The target is a bacterial putative restriction endonuclease domain-containing protein.

Target sequence: MVEGGIFPPGERAELIDGEILAMTPQGSAHATAVRLTEEALRSAFGPGCDVRVQMPLALDPSSEPEPDVTVVPGSPRDYRDAHPASALLVVEVSDTTLSYDRAQKGSLYARAGLREFWVVNLLDRRLEVHRDPIRQADGHYGWGYRTVEHYASGDSLFPLAAPQSRVAVADLLP

Starting minibinder sequence: MSVKEYTEIVKAKFAEYKADPNPDKEEVQKFMLEAFRFFKANLQDKYAPELKKVTNEINKFVKTL

All structures and binding outcomes described here are computed predictions, not measurements.

The first candidate carries L33V, and its predicted binding is greatly diminished. In the parent, the best design so far, binder Leu33 on helix 2 rests against target Pro61 and Glu64. Valine yields no reliable pose, perhaps because it is shorter and less suited to a helix. The parent is kept.

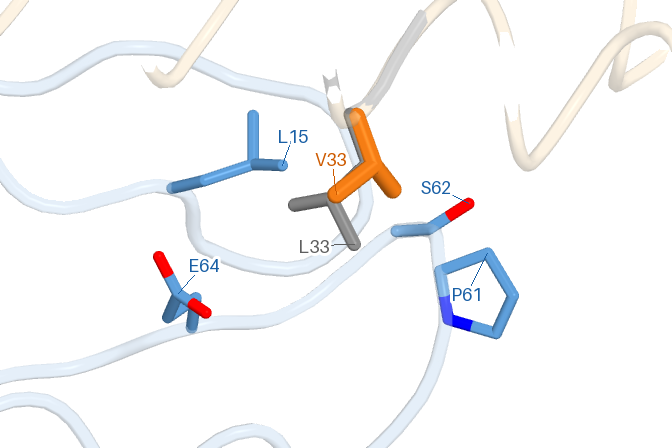
L33V laid onto the parent's pose, with the old side chain gray, the new one orange, and target Leu15, Pro61, Ser62 and Glu64 blue. These views use one predicted model apiece and draw its polar contacts as dashes; a bond that most other predictions lack is treated as absent in the text.

The model says F36V severely weakens the interface. Binder Phe36, also on helix 2, spans target Ala13, Glu14, Leu15 and Ile20, a largely nonpolar patch of strand residues. Valine is probably too small to cover it, and the candidate cannot be placed with confidence.

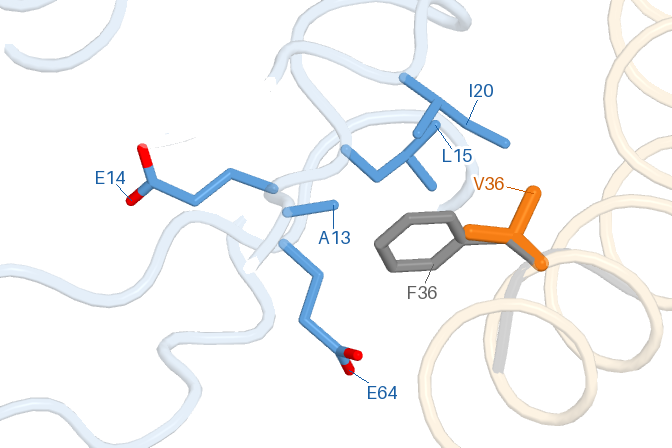
F36V beside target Ala13, Glu14, Leu15 and Ile20.

Predicted binding strength for F36V+R37K is far lower than for the parent. The pair alters both the Phe36 packing and binder Arg37, which forms a salt bridge with target Glu64. No dependable pose emerges, but since F36V alone does the same, the lysine's effect is unknown.

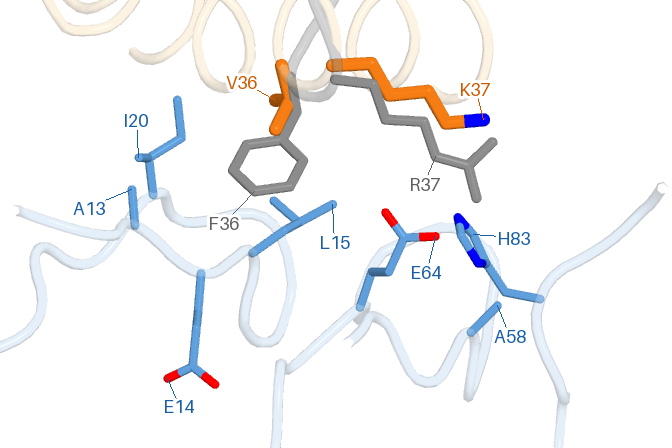
F36V+R37K near target Leu15, Ile20 and Glu64.

Next N59E, on helix 3, is examined, and computed binding is diminished. Binder Asn59 hydrogen-bonds to the backbone of target Gly18. Glutamate touches target Gly18 and Glu19 without that bond, and the salt bridge from binder Lys63 to target Asp17 disappears. An added negative charge probably sits poorly beside these acidic residues.

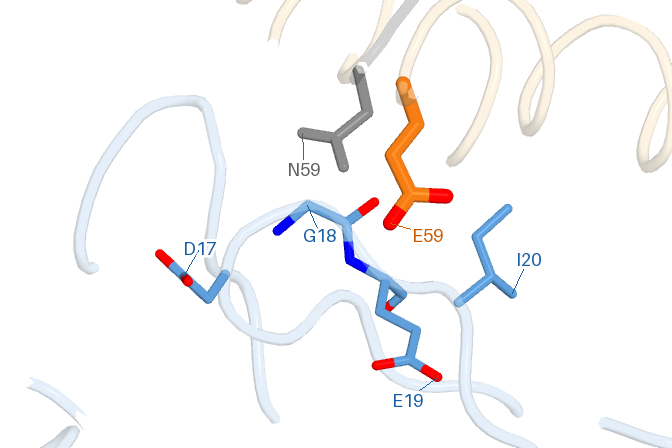
N59E beside target Asp17, Gly18 and Glu19.

According to the model, M32Q greatly strengthens the interface. Binder Met32 on helix 2 leans on target Ser62, whereas glutamine hydrogen-bonds to the backbone of target Gly18. Further hydrogen bonds join binder Asn59 to target Glu19 and binder Lys63 to the backbone of target Asp17. The amide may anchor this target loop as methionine cannot. This candidate becomes the parent.

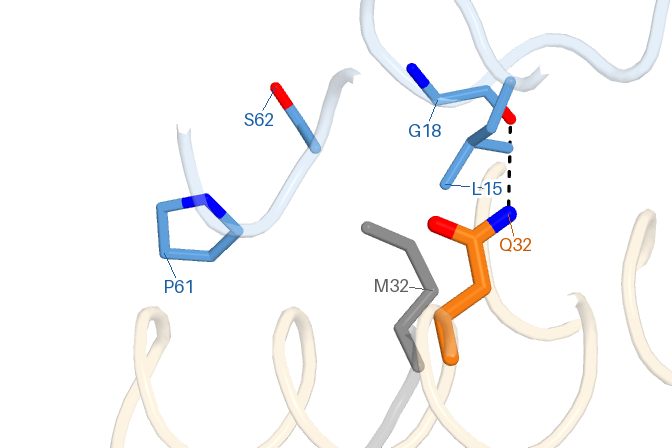
M32Q among target Leu15, Gly18, Pro61 and Ser62.

Modelled binding for K30Y+N59G is stronger than for the parent. On helix 2, tyrosine meets target Pro61 as lysine did, while glycine gives up both Asn59 hydrogen bonds and only grazes target Gly18. Elsewhere, binder Gln32 settles against Gly18, and binder Gln29 and Asn56 gain hydrogen bonds to target Ser62 and the backbone of target Ile20, respectively. Neither replacement can be credited alone, and both are carried forward.

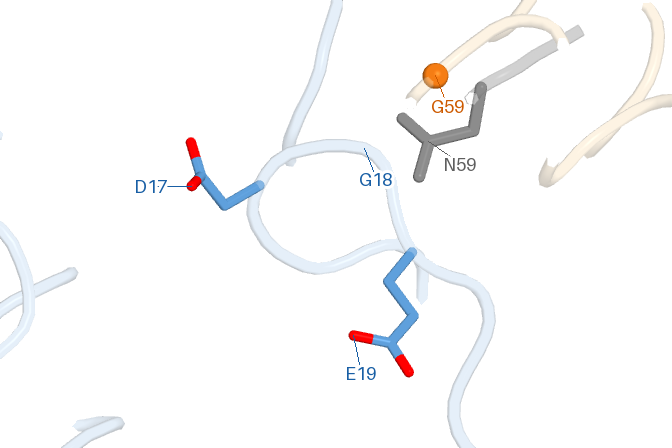
N59G beside target Asp17, Gly18 and Glu19.

With F36L, predicted binding is sharply diminished. Leucine still reaches target Leu15 and Ile20 but not Ala13 or Glu14, and binder Leu33 and Asn56 lose their packing against target Pro61 and Ile20, respectively. Hydrophobicity alone seems no substitute for the broad, flat ring.

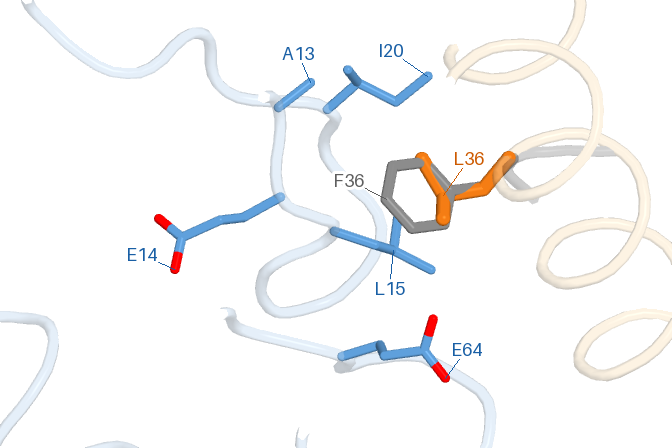
F36L facing target Ala13, Glu14, Leu15 and Ile20.

The model finds that F36L+Q44A weakens the interface severely. In the parent, binder loop residue Gln44 hydrogen-bonds to the backbone of target Phe7 and Pro8 and touches Pro9. An alanine side chain cannot make such bonds, and no trustworthy pose results, although F36L alone could account for a large loss.

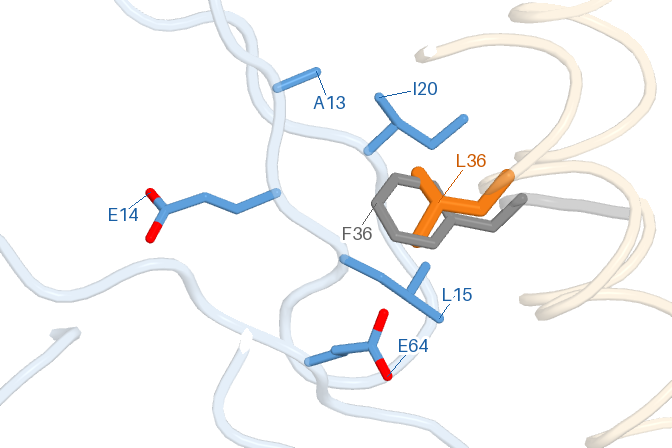
The F36L replacement of this pair, near target Leu15 and Ile20.

Expected binding strength for F36D is far below the parent's. Of the ring's four partners, aspartate keeps only target Leu15, and its charge lies close to target Glu64. Binder Lys40 gains a salt bridge to that glutamate, while binder Asn56 stops packing against target Ile20. Lost nonpolar coverage and repulsion probably both contribute.

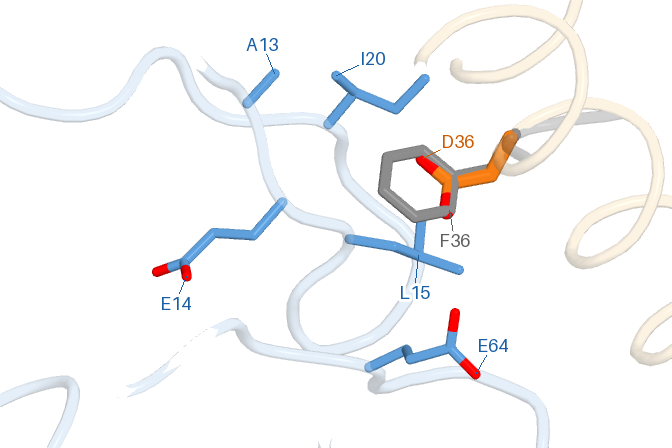
F36D near target Leu15, Ile20 and Glu64.

Here Y30R+K52M is examined, and predicted binding is essentially unaffected. Arginine keeps tyrosine's contact with target Pro61. On helix 3, methionine adds target Met1 and Phe7 to lysine's contact with Ile20, and binder Lys40 gains a salt bridge to target Glu64. The extra contacts bring no evident net benefit, so the parent stays.

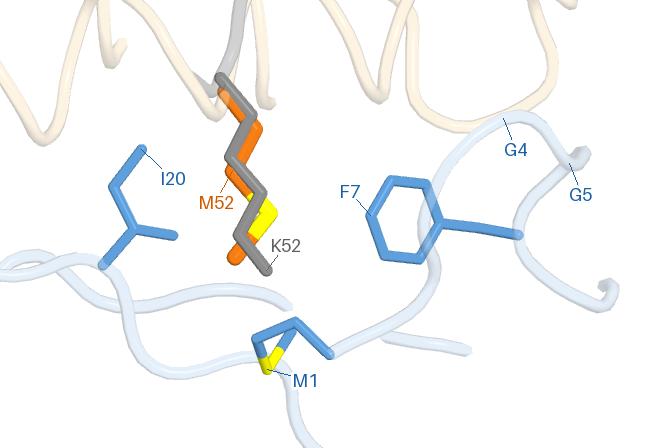
K52M among target Met1, Phe7 and Ile20.

The model says N56I weakens the interface. Binder Asn56 on helix 3 both touches target Ile20 and hydrogen-bonds to its backbone. Isoleucine keeps only the packing, and binder Leu33 loses contact with target Pro61. The strand backbone here seems to prefer a polar partner.

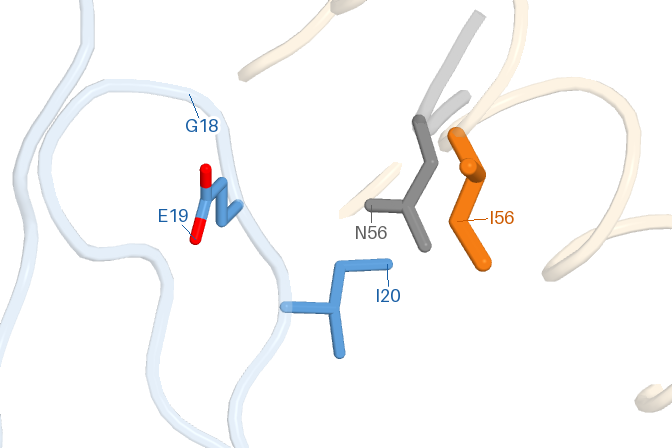
N56I beside target Gly18, Glu19 and Ile20.

Computed binding for K53Y is far weaker than for the parent. Binder Lys53 on helix 3 has no lasting contact with the target, yet the tyrosine candidate cannot be reliably positioned. The contacts do not explain this result.

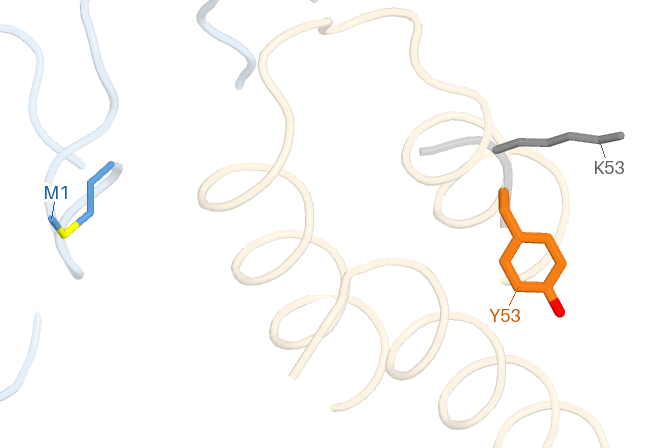
K53Y with target Met1.

Under P49D, predicted binding is about unchanged. Binder Pro49 on helix 3 only brushes target Gly5, and aspartate makes no persistent contact, so there appears to be little to lose. The replacement is not kept.

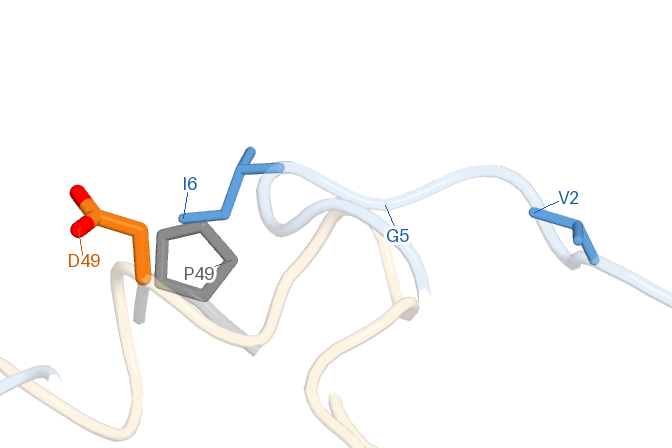
P49D near target Val2, Gly5 and Ile6.

In the model, P49M leaves the interface about as strong as before. Methionine reaches target Ile6 and Phe7, where proline merely skimmed Gly5. Extra packing near the start of the target chain seems to add little, and proline stays.

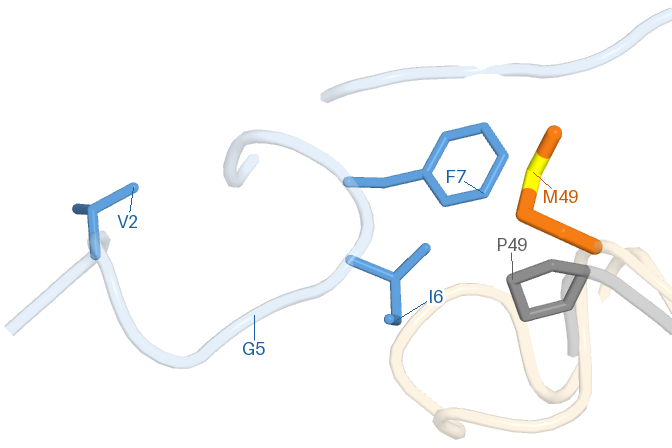
P49M near target Gly5, Ile6 and Phe7.

Predicted binding strength for Q29K is higher than for the parent. On helix 2, lysine keeps glutamine's contact with target Pro61 but drops its hydrogen bond to target Ser62. No new contact explains the gain, though a positive charge may suit this acidic target. This candidate becomes the parent.

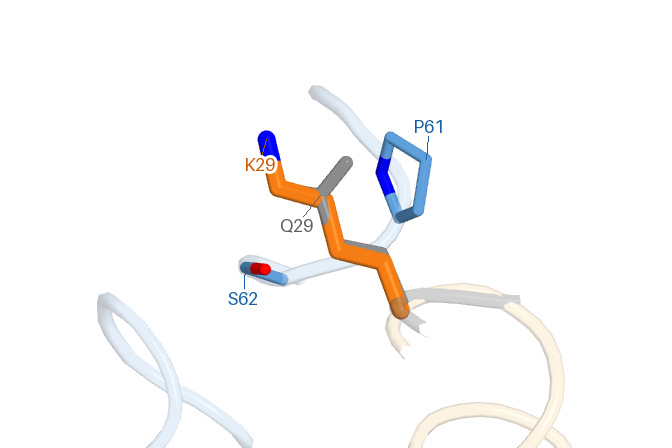
Q29K beside target Pro61 and Ser62.

When F36M is examined, computed binding is greatly diminished. Methionine touches target Leu15, Ile20 and Glu64 but loses the ring's contacts with Ala13 and Glu14. A flexible chain apparently covers this patch less well than a rigid aromatic ring.

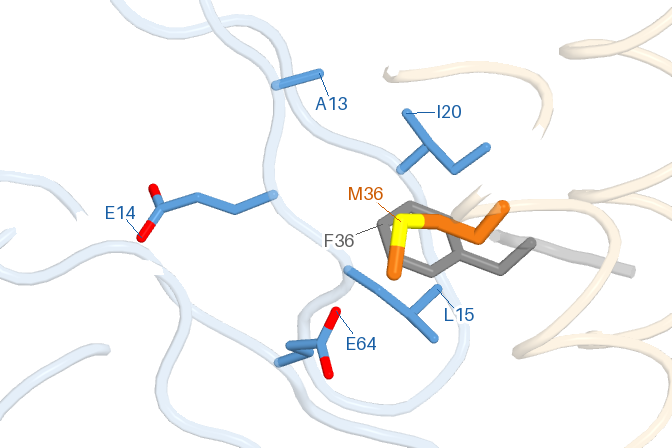
F36M facing target Ala13, Glu14, Leu15, Ile20 and Glu64.

The model indicates that N56L weakens the interface. Leucine lies against target Glu19 and Ile20, and binder Gln44 gains contact with target Pro9, but asparagine's hydrogen bond to the Ile20 backbone is gone. As with isoleucine, nonpolar packing seems not to repay that loss.

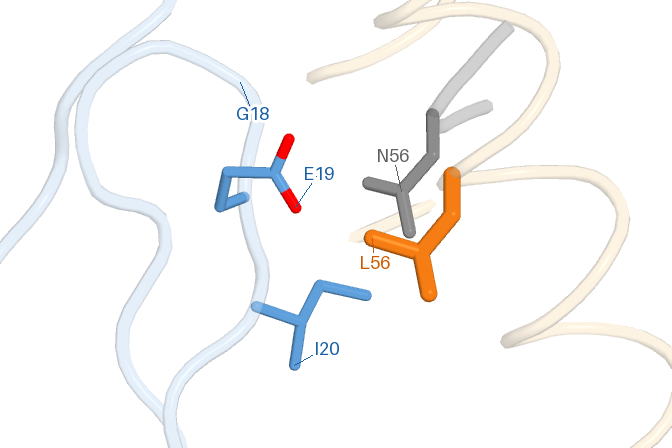
N56L beside target Gly18, Glu19 and Ile20.

Expected binding for K29I+K40R is weaker than for the parent. Isoleucine still touches target Pro61. On helix 2, arginine keeps the salt bridge from binder Lys40 to target Glu66, adds another to Glu64 and contacts Pro56. Binder Leu43 gains contact with target Arg12, while binder Leu33 parts from target Glu64. Either replacement could be responsible for the decline.

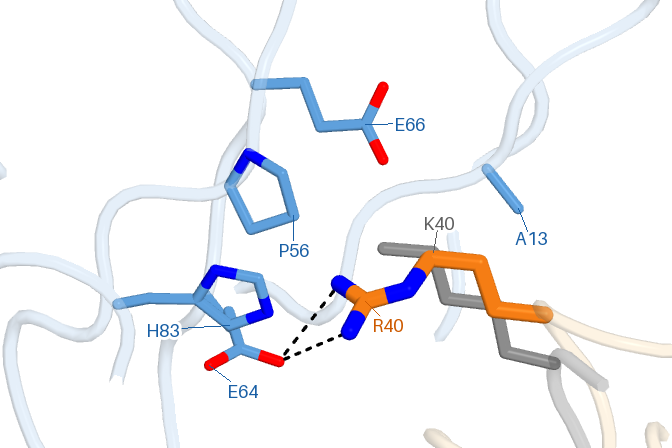
K40R among target Pro56, Glu64 and Glu66.

With T7I+I9K, predicted binding is essentially unaffected. Both positions lie on binder helix 1 and make no stable target contact before or after, which probably explains the indifference. Neither replacement is kept.

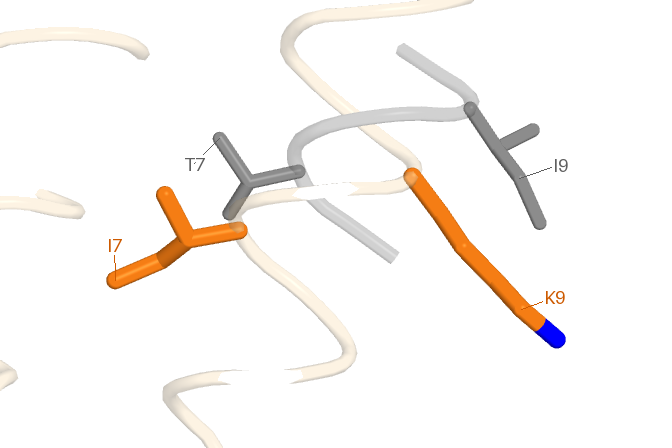
T7I+I9K, with no target residue close enough to be drawn.

The best design overall is Q29K+K30Y+M32Q+N59G. It has a confidently modelled interface and is predicted to bind far better than the start.

Final sequence: MSVKEYTEIVKAKFAEYKADPNPDKEEVKYFQLEAFRFFKANLQDKYAPELKKVTNEIGKFVKTL

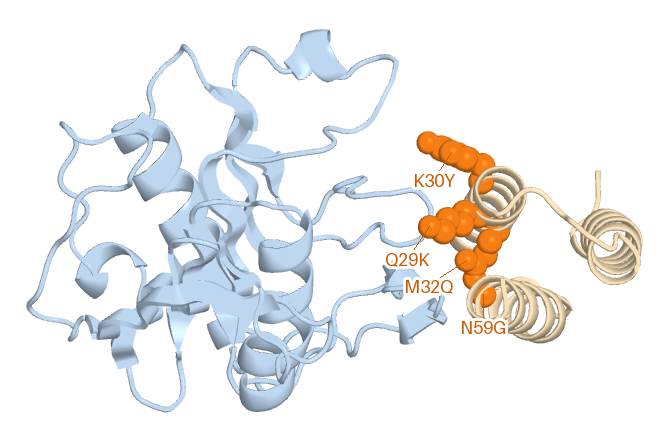
The final complex, with the target pale blue, the binder pale orange and side chains that differ from the start as orange spheres.

The predictions favor a binder that presents helices 2 and 3 to this target, with Phe36 covering target Ala13, Glu14, Leu15 and Ile20, and Leu33 reaching target Pro61 and Glu64. Around these, they favor amides that bond to backbone: binder Gln32 to target Gly18, and binder Asn56 to target Ile20. Positive side chains meet the acidic rim, with binder Arg37, Lys40 and Lys63 pairing with target Glu64, Glu66 and Asp17, respectively, although none is tested alone. Lysine is preferred to glutamine at binder position 29, and Tyr30 and Gly59 are favored as a pair.

On the binder, the predictions disfavor valine, leucine, methionine or aspartate at 36, valine at 33, isoleucine or leucine at 56, glutamate at 59 and tyrosine at 53. The replacements tried at 7, 9 and 49 matter little, and extra contacts do not by themselves improve predicted binding.